Engineer: The target is Immunity protein 70 from Microbacteriaceae, possibly just one domain of it. Its sequence: MPSFRVGPISYTVGRADFLGSFFDTITVRLEDGSRGSRYPILASFYTAGELSSATAAIARDELRDVVDALSAFLPTDVVWDADDSTRRPPWGDEIAPSILTLADYHVTADGRRLHEVLDTALDASVRVQRPLRIA

The starting binder is a nanobody, numbered sequentially along its chain: QVQLQESGGGLVQPGGSLRLSCAASGSISSIKVEGWYRQAPGKQRELVAAITRRGRPIYADSVKGRFTISRDNAKNTVYLQMNSLKPEDTAVYYCTAFSLEYHKRYWGQGTQVTVSS

Modelled complex:
């Protein structure tokens, strides 16, 4: 199961298809289906599985814009497969009433908002000057 | 609490224009994003356009190049300029806002837009 790692620090994420759904949602809803066209650093992080500490601050700026923009969408606008918009989540399609925007749809296996966990991991990468990895 | 007051809907011929307004009042300092959804009969409600607190516009593919969203911060009002209207734009248009402080999405009452010859 994927996690984010900064040196010895590990951040719980969840299933690989759940993590992929977050980035697919960005691509479809915010980038007109062209991955990285607006958020190249976040896209590179996902596709390469790694981000240097030198670019982590830029990724944080991109993530803030992503969170703002995804807040315009309803949680039901989530994307599970960028190539098939009719696909449903494999873990069920019920959405907790407390999830009010698409920005907050993705919740990690330990119950945290994915975008907050990623921001925390990016901040750690900047502070300790170590790469952020998907492990 | 946030209150949203919509105006500007109506009947227009294909190729025509309308301008929708959504005035926000109440606890508006916590609003993160404002925008417009629409719902045609028998269809699900869909995003039309939104504008973030930082001023970034977002458009559905079906309206790009024809609709423009803007904000007047002095009047706490969001506008949707709709040009080159088509019959498929016929729907009830709902203003929406998301408030961080109340962790709540607010909806206007809806305004009918009808594009017909």

Where does it sit?

Analyst: On a helical stretch of the target, from Arg64 to Ala72, and on loops carrying Arg38, Phe73, Leu74 and Leu100. All structures and binding effects here are computed, not measured. Each variant is compared with the reference, the best design so far.

Engineer: The binder's CDR1 Lys32 rests on target Ser71, and CDR2 Ala50 grazes target Ala72. Do K32R and A50S make a weaker binder?

Analyst: Yes, much weaker by prediction. No reliable pose emerges, so contacts cannot show which replacement is responsible.

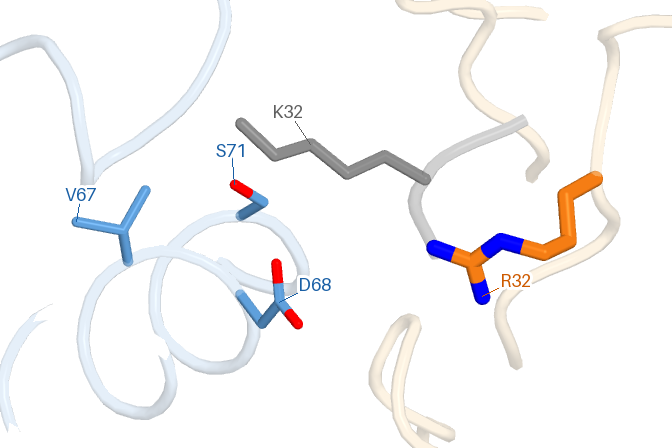
K32R overlaid on the reference pose near target Val67, Asp68 and Ser71, with the old side chain gray, the new one orange and the target blue. In every panel, a dashed line is a polar contact in that particular model; the discussion ignores those that don't recur across predictions.

Engineer: The binder's CDR2 Thr52 lies against target Asp68, while CDR3 Arg105 hydrogen-bonds to target Ser71's backbone and touches Leu74. Is T52S with R105I an improvement or a regression?

Analyst: A large predicted regression, with no dependable pose. Losing threonine's methyl or arginine's charge could each matter.

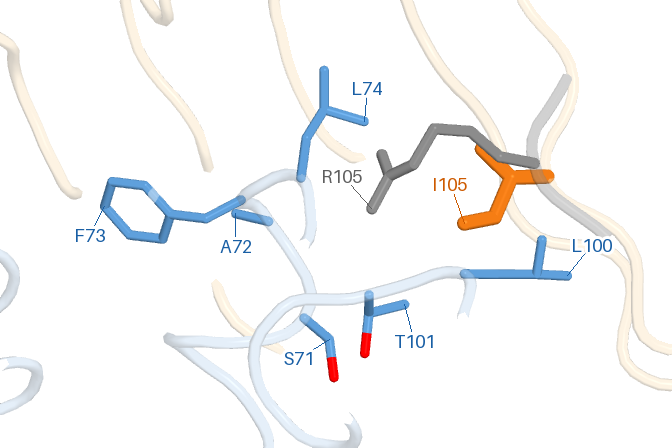
R105I overlaid on the reference pose near target Ser71, Leu74 and Leu100.

Engineer: The binder's CDR2 Arg56 pairs with target Asp65, hydrogen-bonds to Tyr39 and presses against the like-charged Arg38. True or false: R56Q with K32R boosts affinity.

Analyst: False; predicted affinity drops sharply and the pose is uncertain. K32R is suspect, having appeared in an earlier loss, but is never tried alone.

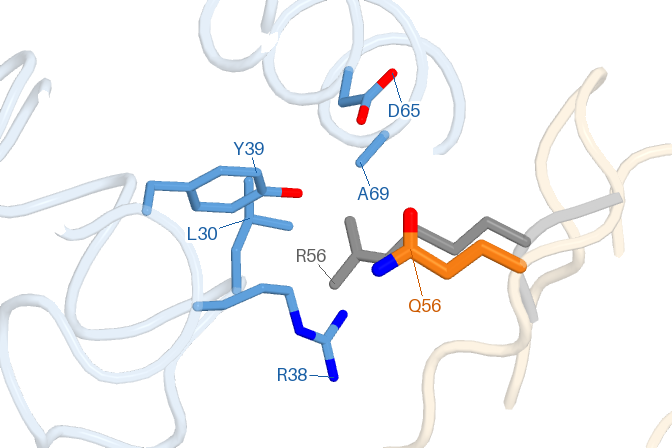
R56Q near target Arg38, Tyr39 and Asp65.

Engineer: The binder's CDR3 Phe98 sits against target Leu100 and Thr101. Is binding impaired by F98Y?

Analyst: No, it is predicted to be preserved. Tyrosine touches target Ser71 and Thr101, though binder Arg54 loses its salt bridge to Asp68. Either ring seems acceptable, and the reference stays.

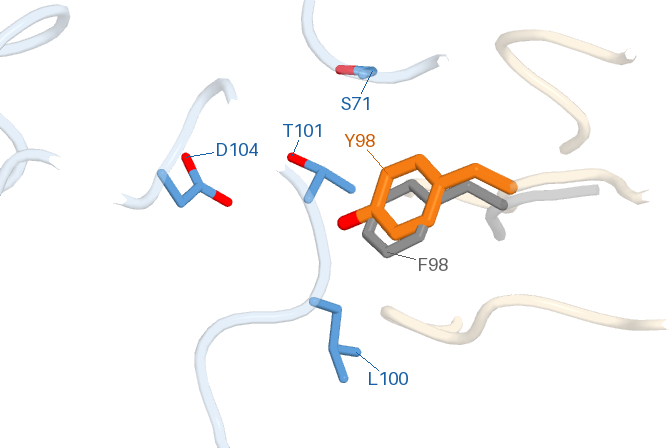
F98Y near target Ser71, Leu100 and Thr101.

Engineer: In CDR3, binder Leu100 has no stable contact and binder Lys104 only brushes the target's Leu100. Do L100R and K104A sacrifice binding strength?

Analyst: No, predicted strength improves greatly, and this becomes the reference. Arg100 hydrogen-bonds to target Ser71 and forms a salt bridge with target Asp104, while binder Ala104 stays marginal. Giving an idle position a charged partner is the likely gain, although removing the lysine may contribute.

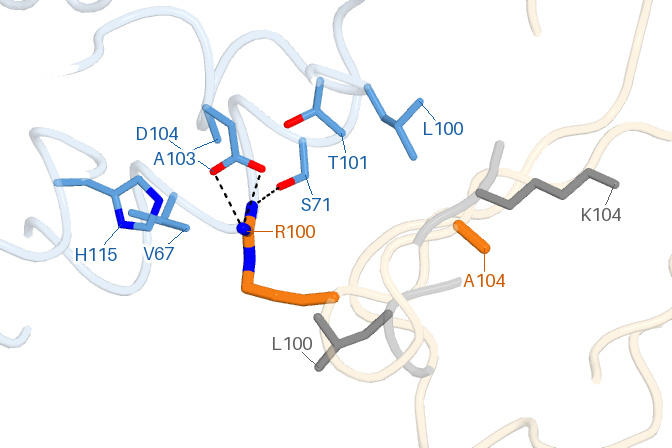
L100R and K104A near target Ser71, Leu100 and Asp104.

Engineer: Binder Ala104 skims target Leu100, and Arg105 still bonds to target Ser71's backbone. Can you tell me whether A104S with R105L weakens binding?

Analyst: Yes, severely in the prediction, leaving no trustworthy pose. I suspect the lost arginine, though the replacements are not separated.

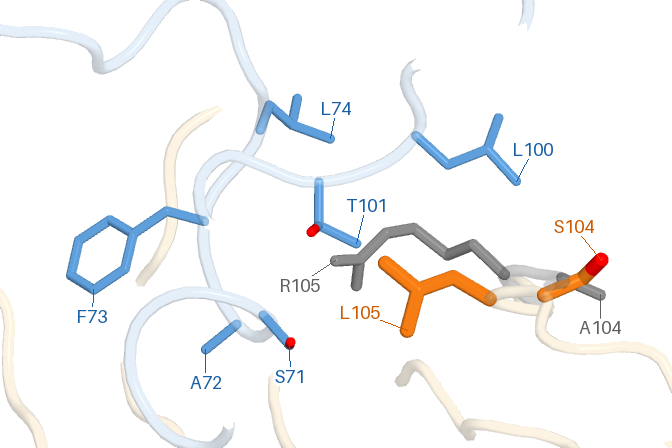
R105L and A104S overlaid on the reference pose near target Ser71, Leu74 and Leu100.

Engineer: Binder Ala50 is just within reach of target Ala72, and Phe98 now covers target Ser71, Leu100 and Thr101. Is A50K with F98D an improvement or a regression?

Analyst: A steep predicted regression, without a settled pose. Both put charges beside uncharged target residues, which may be costly to shield from water.

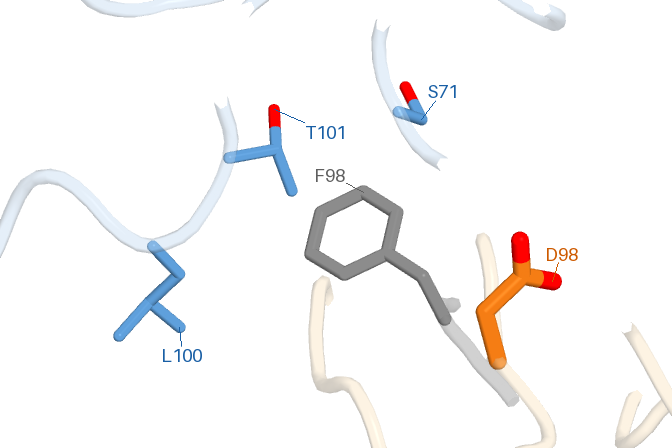
F98D overlaid on the reference pose near target Ser71, Leu100 and Thr101.

Engineer: Binder Phe98 and Arg105 both meet target Ser71. True or false: F98Y with R105S raises affinity.

Analyst: False; computed affinity falls a long way, and no clear pose forms. F98Y alone is neutral in the starting design, which points toward R105S.

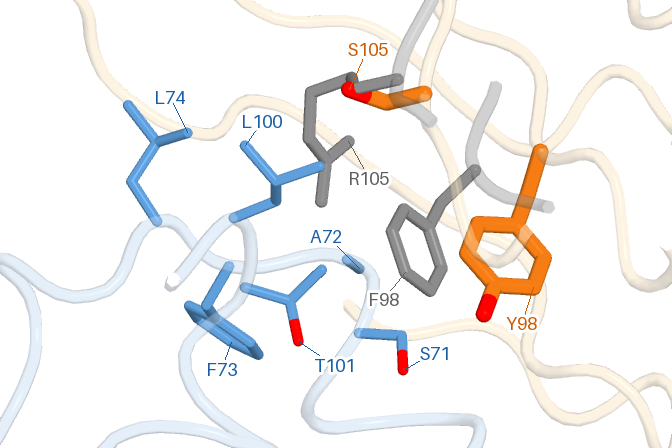
F98Y and R105S overlaid on the reference pose near target Ser71, Leu100 and Thr101.

Engineer: Binder Lys32 now only grazes target Asp68. Is binding impaired by K32T?

Analyst: Not at all; it is predicted to be enhanced, and Thr32 joins the reference. Threonine settles against Asp68. A compact side chain probably fits beside the helix better than a long, flexible one.

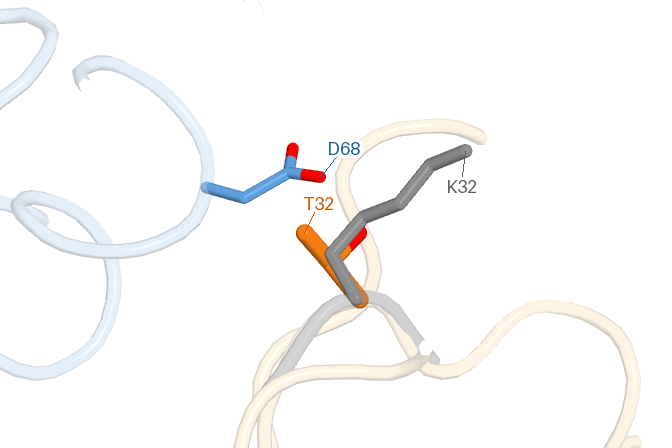
K32T beside target Asp68.

Engineer: The binder's CDR3 His103 bonds to target Ser98's backbone and leans on target Leu100, while Arg105 holds Ser71's backbone. Do H103D and R105F sacrifice strength?

Analyst: Yes, a great deal of predicted strength, and the pose is unresolved. The pair removes a positive charge and adds a negative one, which may suit this acidic site poorly.

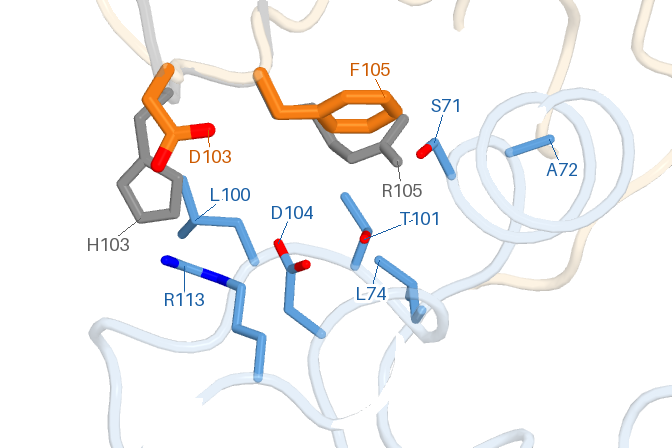
R105F and H103D overlaid on the reference pose near target Ser71, Leu100 and Asp104.

Engineer: Binder Arg56 contacts target Leu30, Arg38, Tyr39, Asp65 and Ala69, while Pro57 has no lasting contact. Do R56I and P57L make a weaker binder?

Analyst: Not weaker; predicted stronger, in fact, so both enter the reference. Ile56 rests on target Asp65, Leu57's backbone hydrogen-bonds to Arg38, and binder Arg54 engages Asp68 and Arg64's backbone. Relieving repulsion with Arg38 and freeing the backbone from proline may both help.

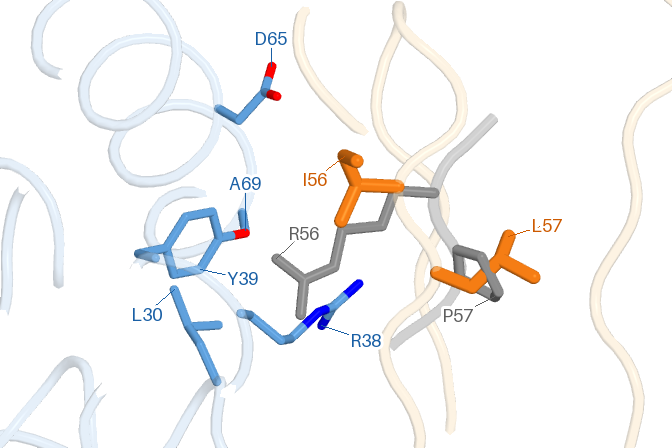
R56I and P57L near target Arg38, Tyr39 and Asp65.

Engineer: Binder Thr32 touches target Asp68, and His103 meets target Ser98 and Leu100. Is T32I with H103N an improvement or a regression?

Analyst: Neither; it is predicted on par, and the reference stays. Isoleucine keeps the Asp68 contact, and asparagine keeps the Ser98 bond while leaving Leu100. Threonine's hydroxyl and histidine's ring both appear dispensable.

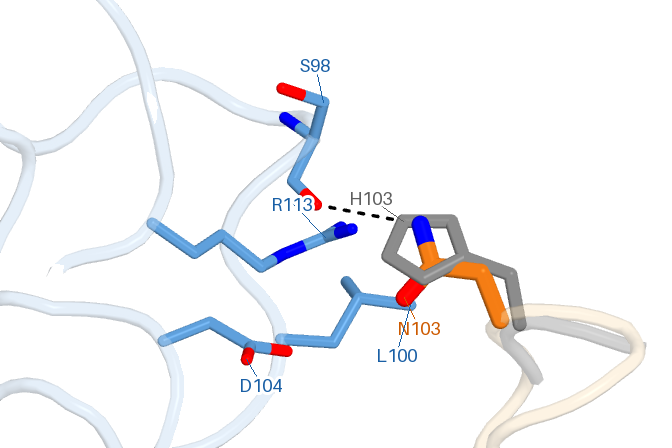
H103N near target Ser98 and Leu100.

Engineer: Binder Thr52 nestles against target Asp68 and Ala69. True or false: T52W boosts affinity.

Analyst: False; predicted affinity goes down sharply. Tryptophan also reaches target Asp65, and new salt bridges appear elsewhere, but binder Arg54 loses its hold on Arg64 and Asp68. The bulky ring probably displaces CDR2.

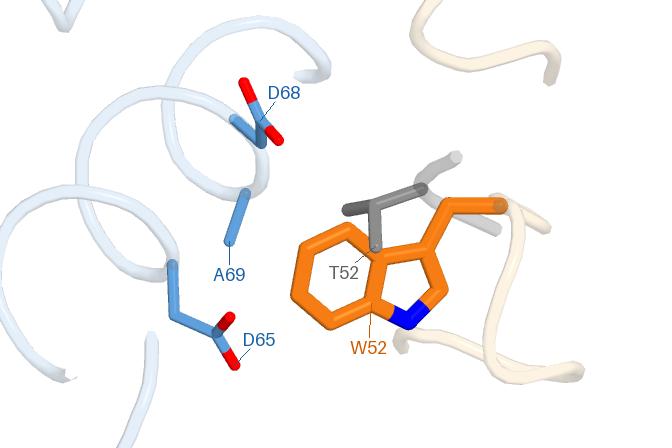
T52W near target Asp65, Asp68 and Ala69.

Engineer: The binder's CDR1 Val33 lies on target Ser71 and Ala72, and Ile56 on Asp65. Is binding impaired by V33T with I56F?

Analyst: Yes, it is predicted to be impaired. Thr33 adds a bond to target Asp68's backbone, and Phe56 shifts to Arg38 and Ala69. However, binder Thr32 and Arg53 release Asp68, and Leu57 loses its Arg38 bond. Those losses may outweigh the gains.

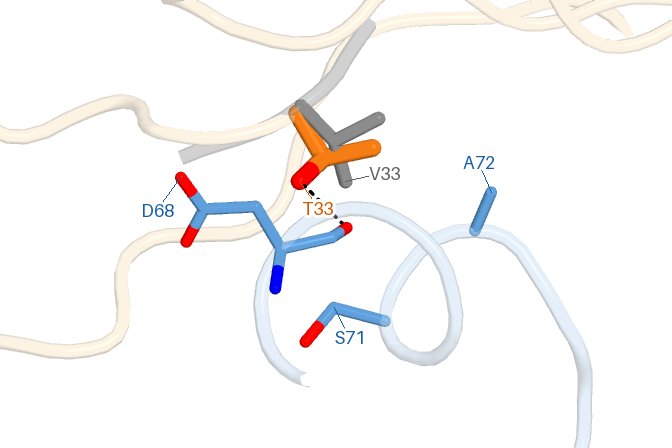
V33T near target Asp68, Ser71 and Ala72.

Engineer: Binder Arg100 engages target Ser71 and Asp104, close to Arg113, and Arg105 bonds to Ser71's backbone. Do R100W and R105I sacrifice strength?

Analyst: Yes, heavily in the prediction. Trp100 finds no stable partner, Ile105 moves onto target Leu100 and Thr101, and binder Arg54 loses its Asp68 salt bridge. Hydrophobic contact apparently cannot repay the lost polar interactions.

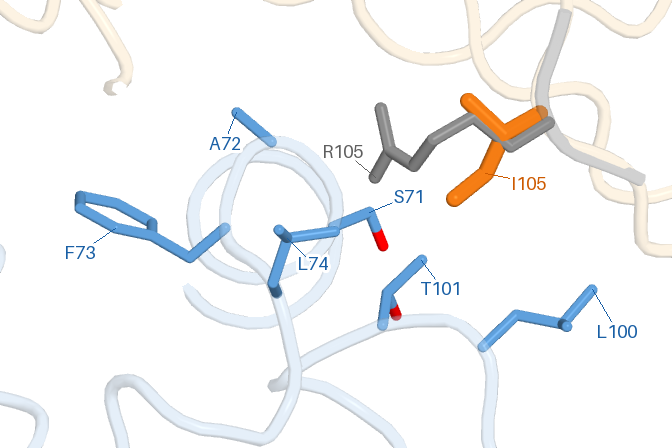
R105I near target Ser71, Leu100 and Thr101.

Engineer: The binder's CDR2 Ile58 sits on target Ala69 and Phe73. Does I58L make a weaker binder?

Analyst: Not weaker, just equivalent by prediction, so the reference stays. Leucine keeps both contacts and reaches target Leu30. This hydrophobic patch seems to accept either shape.

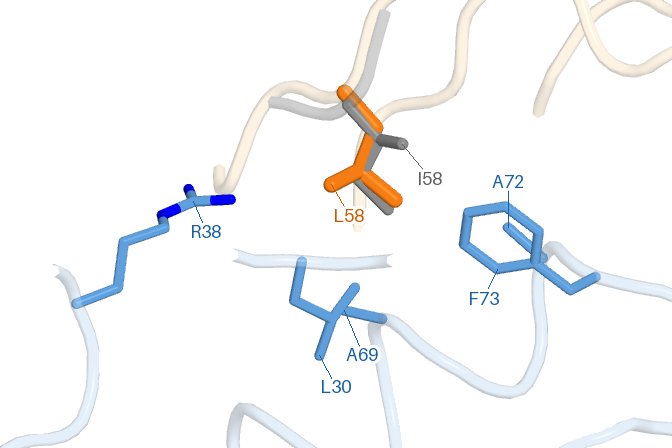
I58L near target Leu30, Ala69 and Phe73.

Engineer: Binder Arg105 hydrogen-bonds to target Ser71's backbone. Is R105K an improvement or a regression?

Analyst: Neither; predicted binding is on par, and arginine stays. Lysine loses that bond and only skims target Ser71 through Leu74, plus Leu100. Since every uncharged replacement here belongs to a far worse variant, positive charge may matter more than the bond, though each came with another change.

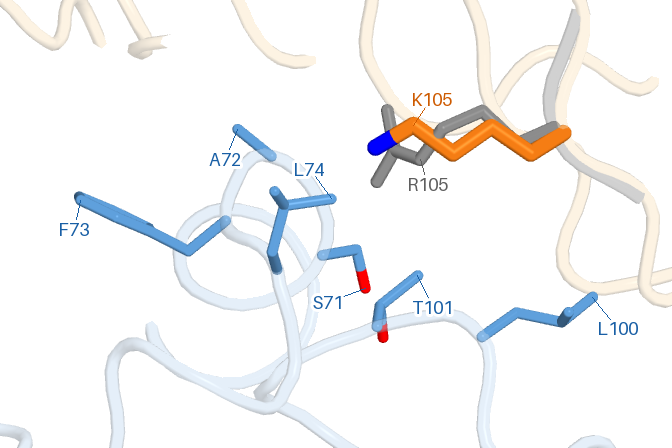
R105K near target Ser71, Leu74 and Leu100.

Engineer: Which design is best overall?

Analyst: The one carrying K32T, R56I, P57L, L100R and K104A, predicted to bind far better than the start, with a confidently modelled interface: QVQLQESGGGLVQPGGSLRLSCAASGSISSITVEGWYRQAPGKQRELVAAITRRGILIYADSVKGRFTISRDNAKNTVYLQMNSLKPEDTAVYYCTAFSREYHARYWGQGTQVTVSS

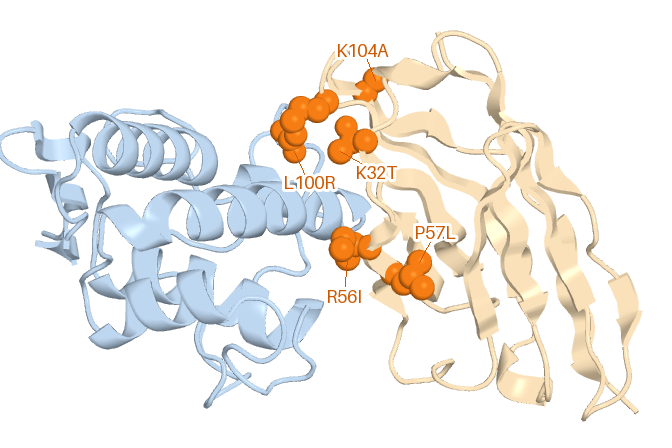
The final complex, with the target pale blue, the binder pale orange and side chains differing from the start as orange spheres.

Engineer: What does this target want from a binder?

Analyst: The predictions favor positive side chains facing its acids: binder Arg53 and Arg54 at target Asp65 and Asp68, and binder Arg100 at target Asp104. They also favor arginine or lysine at binder 105, an aromatic ring at 98, a hydrogen-bonding group at 103, threonine or isoleucine at 32, and the Ile56 and Leu57 pair near target Arg38.

Binder Val33, Tyr37, Leu47 and isoleucine or leucine at 58 cover the target from Ala69 to Leu74, and binder Lys64 pairs with target Asp32, though those framework residues are never varied.

The predictions disfavor bulk at binder 52. Less certainly, because the changes come in pairs, they discourage arginine at 32, charges at 50 and 98, aspartate at 103, Thr33 with Phe56, and removing the positive charge at 100 or 105.